# A nanobody against a Bacteroidota N-acetyltransferase

Target, an N-acetyltransferase from Bacteroidota (possibly a single domain of it): MDTYNIILELDERGHGAFFLNDDQEKVGEMVVAITATRLTVYHTEINPEYEGKGLSKLLLEAMVAHARQKKLMVIPLCAYVHTQFKRHPEQYNDIWLH

Starting nanobody: QVQLVESGGALVQPGGSLRLSCAASGFISSITATRWYRQAPGKEREWVAAIISSDGETTYEDSVKGRFTISRDDARNTVYLQMNSLKPEDTAVYYCAARSLDIDFERSTYRFSLHWGQGTQVTVSS

The site combines an exposed strand edge, around target Tyr4 to Leu8, with neighbouring helices that bear Lys57, Leu58, Glu61, His66 and Gln91. The binder's CDR3 loop pairs with the strand through backbone hydrogen bonds and rests side chains on the adjacent helix, while CDR2 lies near target Lys57 and Gln91.

Every structure and change in binding described here is computed, not measured. Mutations are always in the binder, and each design is built from and compared with the incumbent, the best design so far.

## The CDR3 strand and its flank

Binder Thr109 rests on target Ile7, while Tyr110 pairs with the Ile6 backbone, contacts Ile6, Phe18 and Ala62, and hydrogen-bonds to His66. What does p.Thr109Tyr + p.Tyr110Leu do?

Result: The design scores far below the starting nanobody, which remains the incumbent. No reliable bound structure emerges. Leucine lacks tyrosine's ring and hydroxyl, a plausible cause, though the added bulk at 109 may also matter.

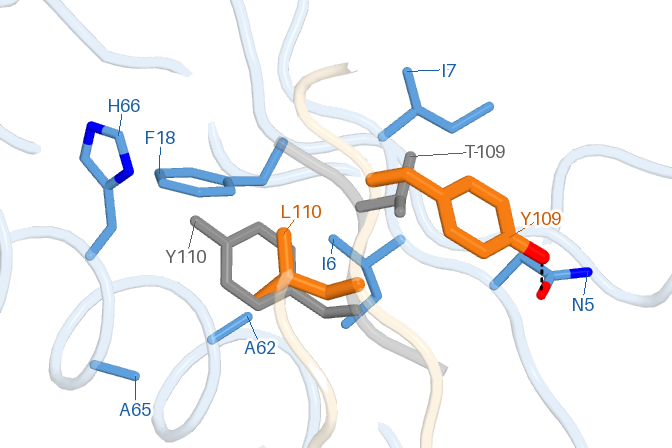
Binder p.Thr109Tyr + p.Tyr110Leu near target Ile6, Ile7, Phe18 and His66, with old side chains gray, new ones orange and target residues blue. Here and below, any dashes link polar atoms that lie close in one sampled model; only those that persist from model to model count as bonds in the text.

Binder Ser108 touches target Leu8 and pairs with its backbone, and Arg111 contacts Thr3 and hydrogen-bonds to Asn5. How does p.Ser108Asn + p.Arg111Thr fare?

Result: Predicted binding is improved, and this design becomes the incumbent. Asn108 keeps both Leu8 interactions, and Thr111 keeps the Asn5 bond. No new contact explains the gain, but threonine's preference for strands may steady the paired segment.

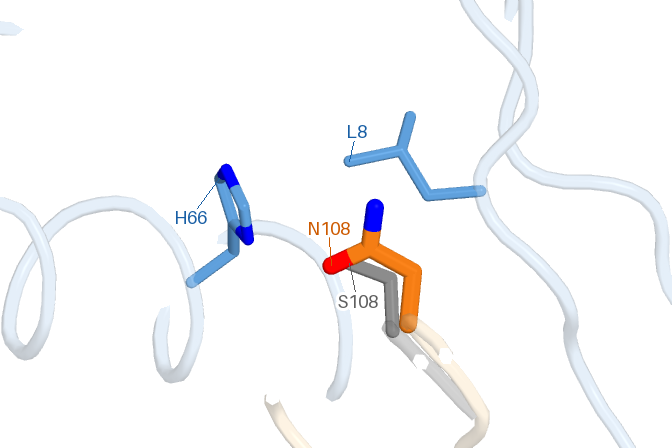
Binder p.Ser108Asn beside target Leu8 and His66.

With binder Phe105 lying against target Gln69 and Thr111 bonded to Asn5, what follows from p.Phe105Leu + p.Thr111Phe?

Result: The pair is predicted to weaken binding and is dropped. Leu105 still reaches Gln69, but Phe111 touches Asn5 without a hydrogen bond. Binder Thr109 also loses target Ile7, and Leu114 its backbone bond to Asp2, suggesting that the strand sits less snugly.

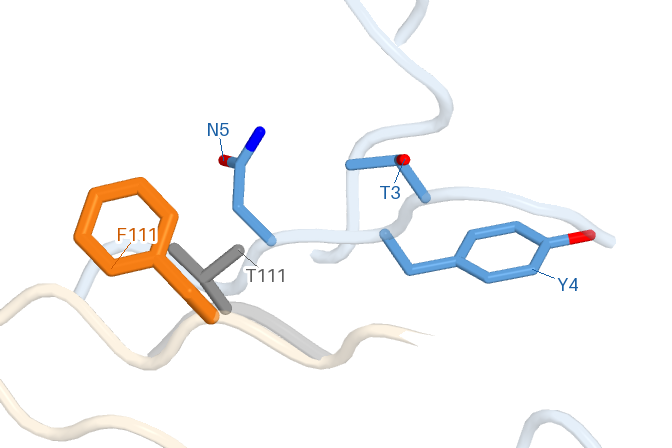
Binder p.Thr111Phe beside target Thr3, Tyr4 and Asn5.

What if p.Phe105Arg + p.Asn108Gly replaces the ring on target Gln69 and the residue paired with target Leu8?

Result: Predicted binding is sharply reduced, so the incumbent stays. The binder cannot be placed with confidence. Glycine may make the end of the strand too flexible, or arginine may substitute poorly for the ring.

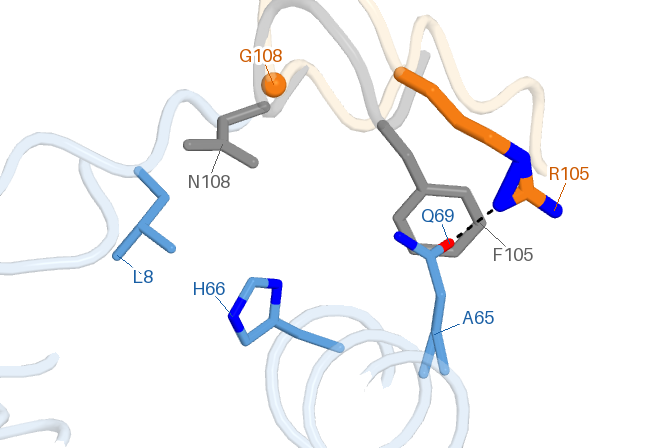
Binder p.Phe105Arg + p.Asn108Gly near target Leu8, Ala65, His66 and Gln69.

## CDR2 and CDR3 along the helices

Binder Ile52 leans on target Lys57, and Phe112 pairs with the Tyr4 backbone while nestling among Ile6, Leu58 and Glu61. What is the effect of p.Ile52Asp + p.Phe112Leu?

Result: The mutations are predicted to be severely damaging and are not kept. Without a dependable pose, the cause is uncertain: leucine may underfill the space between strand and helix, and aspartate puts a charge where a nonpolar side chain made contact.

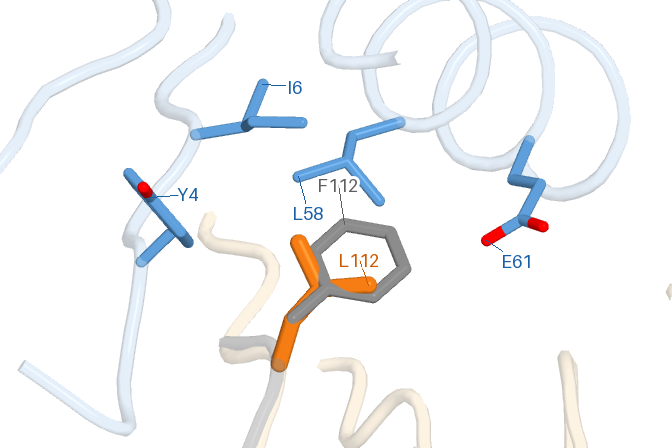
Binder p.Phe112Leu among target Tyr4, Ile6, Leu58 and Glu61.

The backbone of binder Ser54 hydrogen-bonds to target Gln91, and Arg99 contacts Leu58 and forms a salt bridge with Glu61. Where does p.Ser54Arg + p.Arg99Lys rank?

Result: Predicted binding is essentially unchanged, and the incumbent stays. Lys99 preserves the bridge, while Arg54 approaches the similarly charged target Arg68. Binder Thr32 loses target Glu61, and Asp55 its bridge to Lys57. The contacts do not explain why this costs so little.

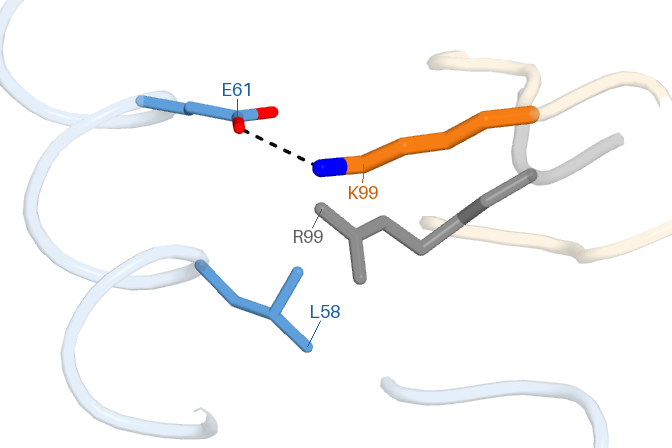
Binder p.Arg99Lys beside target Leu58 and Glu61.

Binder Ile103 only grazes target Ala65, and Phe105 sits on Gln69. How does p.Ile103Leu + p.Phe105Trp compare?

Result: It comes out far behind in the prediction and is set aside, with no trustworthy arrangement of the complex. Both mutations keep hydrophobic character, so shape is a likelier problem: a larger ring or shifted branching could disturb the loop.

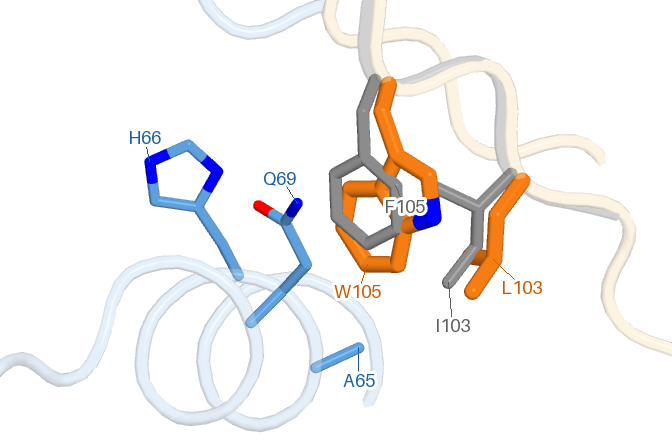
Binder p.Ile103Leu + p.Phe105Trp near target Ala65, His66 and Gln69.

Binder Asp55 forms a salt bridge with target Lys57 and touches His88, while Leu114 pairs with the Asp2 backbone. What happens with p.Asp55Thr + p.Leu114Met?

Result: The pair is predicted to be tolerated, about level with the incumbent, but is not adopted. Met114 keeps the backbone bond. Thr55 has no lasting contact, and binder Glu57 also loses its bridge to target Lys57, which suggests that these bridges add little.

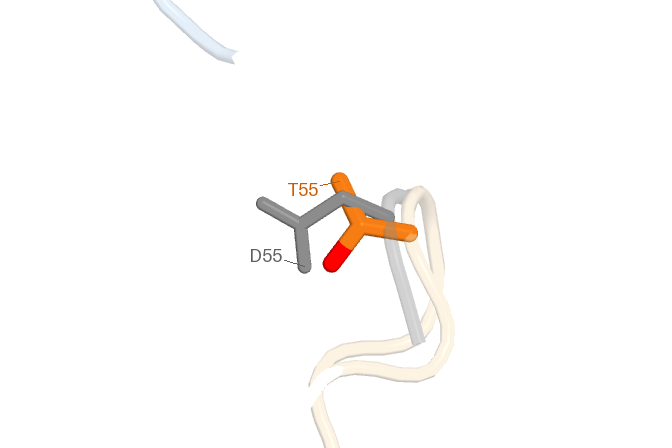
Binder p.Asp55Thr, with the old binder overlaid on the new pose and no target residue near enough to draw.

What does p.Ser54Phe + p.Asp55Gly do at the CDR2 tip, where serine bonds to target Gln91 and aspartate meets target Lys57 and His88?

Result: It is predicted to strengthen binding and becomes the incumbent. Phe54 lies against target Arg68, Gln91 and Asp94, while Gly55 brushes Glu90. Binder Ile52 gains target Gln91, and binder Glu57 trades target Lys57 for His88, though Thr32 loses its packing against Glu61. The ring probably covers the carbon portions of these polar side chains, and glycine may ease the turn that positions it.

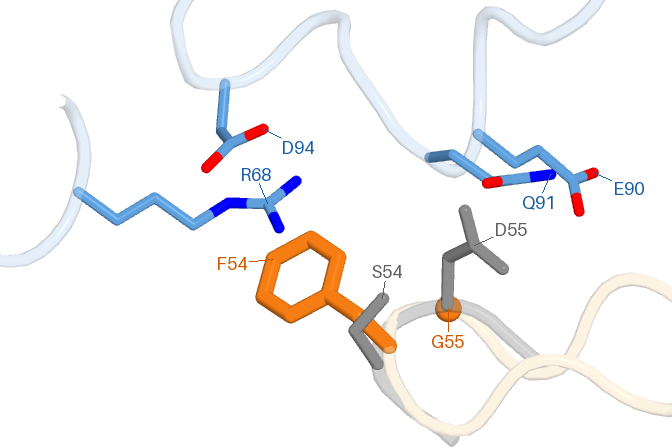
Binder p.Ser54Phe + p.Asp55Gly near target Arg68, Glu90, Gln91 and Asp94, with the old binder overlaid on the new pose.

## The CDR2 tip and the strand edge

Binder Phe54 now covers target Arg68, Gln91 and Asp94, and Asn108 pairs with Leu8. What comes of p.Phe54Asp + p.Asn108Thr?

Result: The design scores far below the incumbent and is discarded. Thr108 retains the Leu8 contacts, but Asp54 hardly reaches Arg68 and Gln91. Binder Ile52, Tyr110 and Phe112 also lose some packing. A charge opposite to Arg68 apparently does not replace the ring's surface.

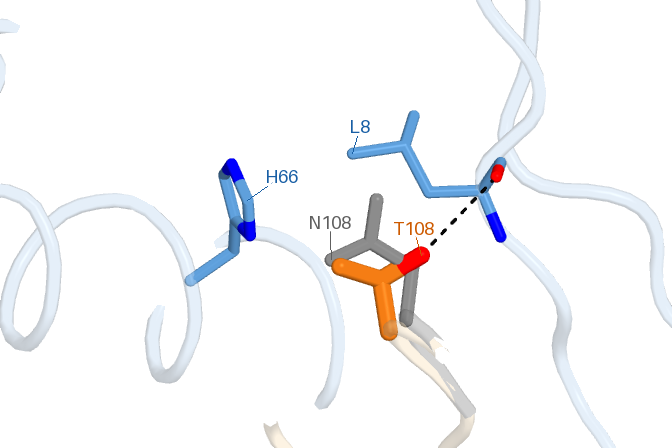
Binder p.Asn108Thr beside target Leu8 and His66.

How does p.Phe54Met + p.Thr109Asp perform, changing that same ring and the threonine resting on target Ile7?

Result: Predicted binding is reduced, and the incumbent holds. Asp109 keeps Ile7 and adds a hydrogen bond to target Asn5, while binder Glu57 regains Lys57 but loses a bond to Gln91. Met54 merely skims Arg68 and Gln91, and binder Ile52 and Tyr110 lose some packing. The polar gains seem too small to offset the looser fit.

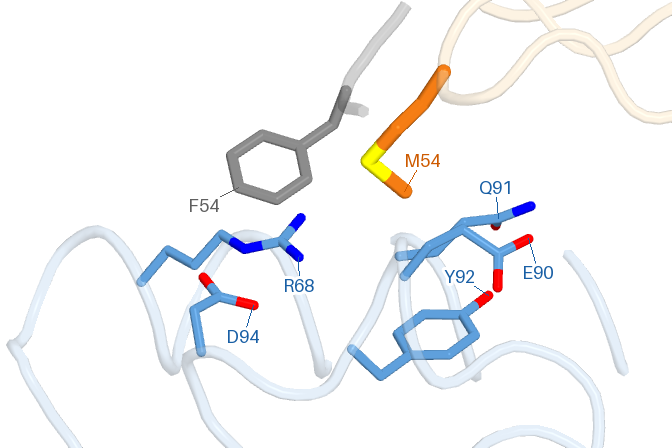
Binder p.Phe54Met near target Arg68, Gln91, Tyr92 and Asp94.

Binder Thr59 makes no consistent contact, and Leu114 bonds to the backbone of target Asp2. What does p.Thr59Gln + p.Leu114Asn bring?

Result: The pair is predicted to be advantageous and is carried forward. Gln59 lightly touches target Lys57, His88 and Gln91, and Asn114 keeps the backbone bond. These small differences do not settle the cause, though longer reach at 59 or a polar residue at 114 could help.

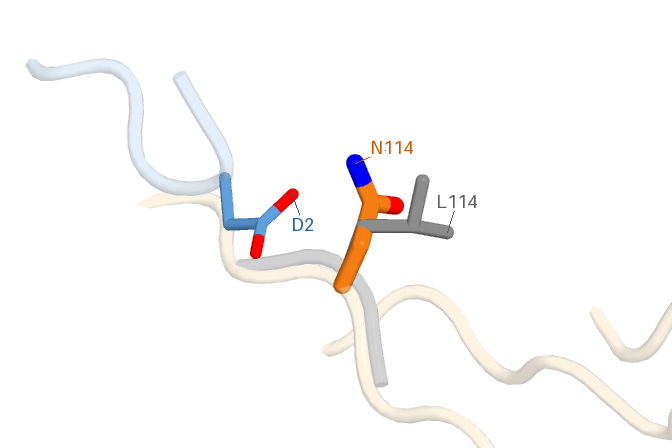
Binder p.Leu114Asn beside target Asp2.

With binder Phe54 on target Arg68, Gln91 and Asp94, and Gly55 just reaching Glu90, what happens when p.Phe54Ser + p.Gly55Asp restores the starting residues?

Result: The design falls far behind in the prediction and is not kept. Ser54 finds no stable partner, and Asp55 only grazes Gln91. Binder Ile52 and Glu57 lose contacts with target Gln91, and Glu57 its packing on His88, so the phenylalanine and glycine pair probably helps seat its neighbours.

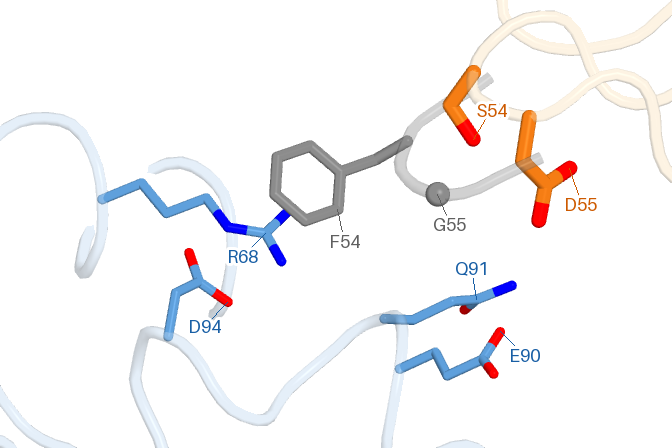
Binder p.Phe54Ser + p.Gly55Asp near target Arg68, Glu90, Gln91 and Asp94.

Binder Asn108 and Asn114 pair with target Leu8 and Asp2 at opposite ends of the strand. How does p.Asn108Thr + p.Asn114Met rank?

Result: It scores below the incumbent, which stays. Thr108 holds Leu8 and binder Tyr110 gains target Ala65, but Met114 loses the backbone bond. Methionine keeps that bond in an earlier design, so any fraying here seems to depend on the surrounding mutations.

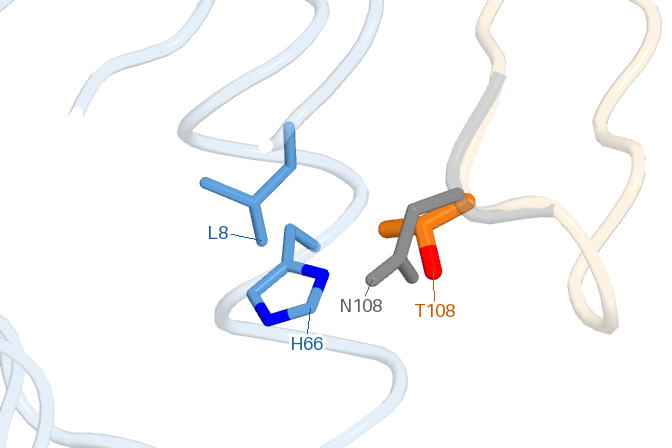
Binder p.Asn108Thr with target Leu8 and His66.

Binder Ile52 now presses on target Gln91, and Asn108 on Leu8. What is predicted for p.Ile52Asn + p.Asn108Thr?

Result: Predicted binding is greatly reduced, and neither mutation is retained. Thr108 stays paired and makes another hydrogen bond to the Leu8 backbone. Asn52 scarcely meets target Lys57 and Gln91, while binder Phe54 loses Asp94 and Phe112 loses Ala62. Isoleucine may brace the CDR2 tip, although Thr108 could share the blame.

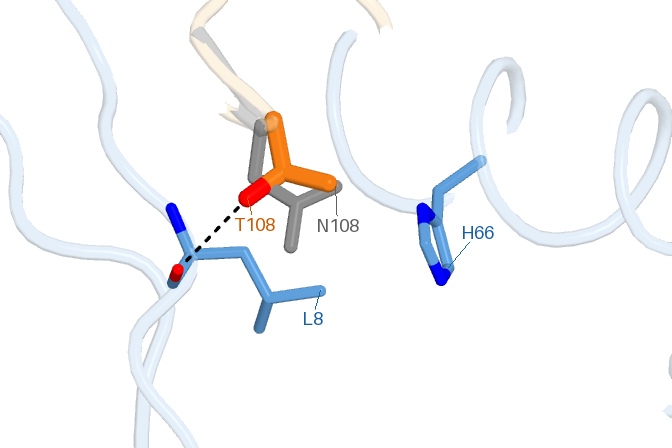
Binder p.Asn108Thr next to target Leu8 and His66.

## The helical face and its borders

What does p.Phe54Met + p.Arg99Ser do, given that the ring covers target Arg68, Gln91 and Asp94 and the arginine lies along target Leu58?

Result: It is predicted to weaken binding greatly and is dropped. Neither new residue keeps hold of the target, and binder Ile52 and Glu57 lose packing on target Gln91 and His88, respectively. Losing surface in two loops at once probably compounds the cost.

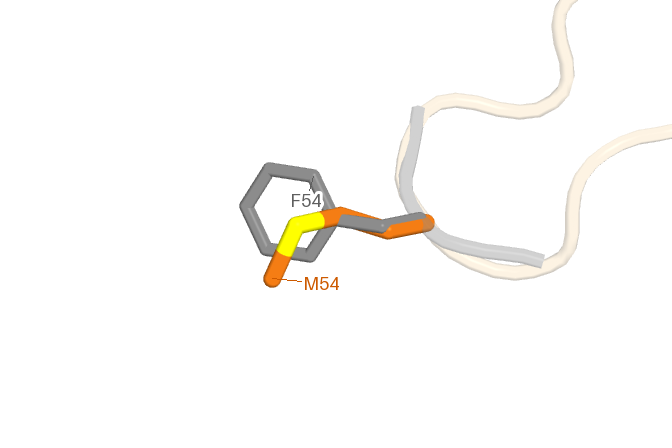
Binder p.Phe54Met, with the old binder overlaid on the new pose and no target residue within drawing distance.

Binder Ser113 lightly touches target Asp2 and Thr3, while Phe54 occupies its patch around Gln91. How does p.Phe54Leu + p.Ser113Arg fare?

Result: It scores far below the incumbent and is set aside. Arg113 contacts Thr3 and hydrogen-bonds to it, but Leu54 makes only glancing contact with target Arg68 and Gln91. Hydrophobicity alone seems insufficient here, where a flat ring spans more of the patch.

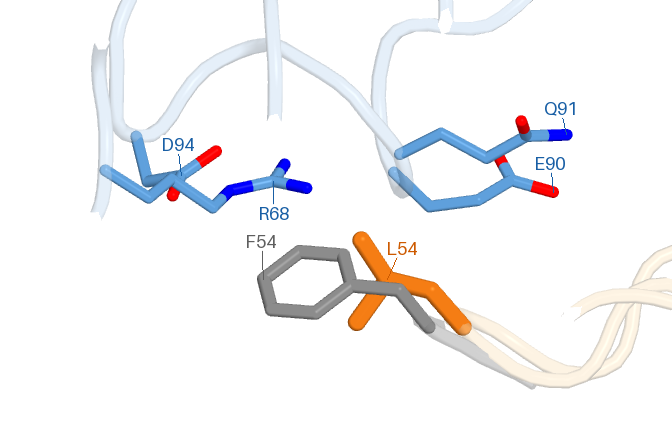
Binder p.Phe54Leu near target Arg68, Glu90, Gln91 and Asp94.

Binder Gln59 brushes target Lys57, His88 and Gln91, and Phe112 pairs with Tyr4 while contacting Ile6, Leu58, Glu61 and Ala62. What follows from p.Gln59Asn + p.Phe112Asn?

Result: The pair is predicted to be highly damaging, and the incumbent stays. Asn59 makes no persistent contact. Asn112 keeps Tyr4 and Leu58 and hydrogen-bonds to Glu61, but gives up Ile6 and Ala62. The new bond probably cannot repay the lost nonpolar burial.

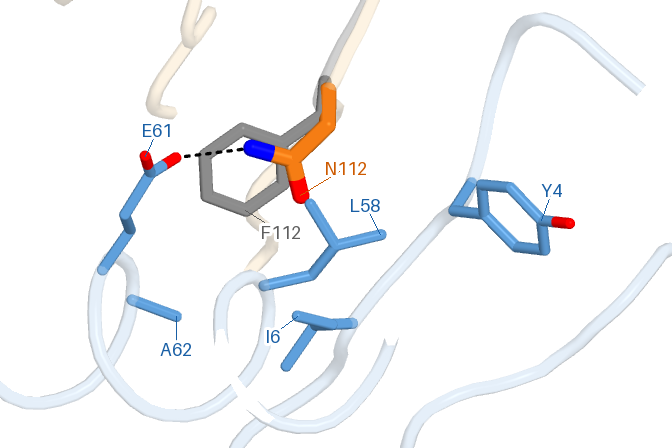
Binder p.Phe112Asn among target Tyr4, Ile6, Leu58, Glu61 and Ala62.

## The whole interface

The best design overall: QVQLVESGGALVQPGGSLRLSCAASGFISSITATRWYRQAPGKEREWVAAIISFGGETQYEDSVKGRFTISRDDARNTVYLQMNSLKPEDTAVYYCAARSLDIDFERNTYTFSNHWGQGTQVTVSS

It carries p.Ser54Phe + p.Asp55Gly + p.Thr59Gln + p.Ser108Asn + p.Arg111Thr + p.Leu114Asn and comes out far ahead of the start in the prediction. Confidence in its modelled interface is moderate.

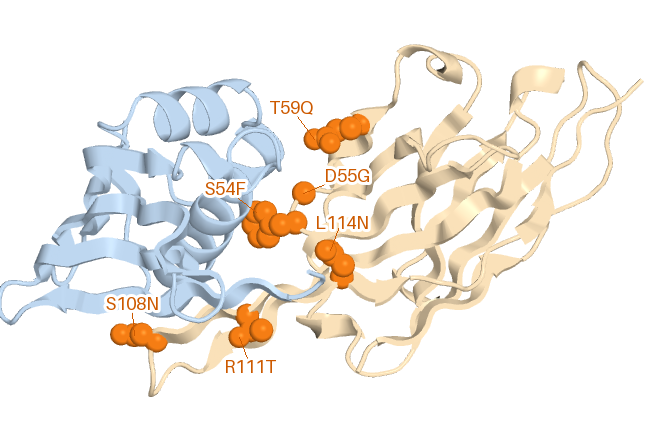
The whole final complex, with the target pale blue, the binder pale orange and side chains that differ from the start as orange spheres.

What does this target want from a binder? Because the mutations come in pairs, individual roles are inferred. The predictions favor a CDR3 that pairs with the backbone of target Asp2, Tyr4, Ile6 and Leu8, with small polar side chains at binder Asn108, Thr111 and Asn114. They favor aromatic Tyr110 and Phe112 between the target's strand and helix, with Phe105 on target Gln69 and a long, positive side chain at 99.

In CDR2, they favor Phe54 across target Arg68, Gln91 and Asp94, accompanied by Gly55, nonpolar Ile52 and Gln59. Salt bridges to target Lys57 appear dispensable. The predictions disfavor designs that replace the aromatic residues at 54, 105, 110 or 112, make 52 polar, or put glycine or threonine at 108. Where a ring is lost, an added hydrogen bond does not restore predicted binding.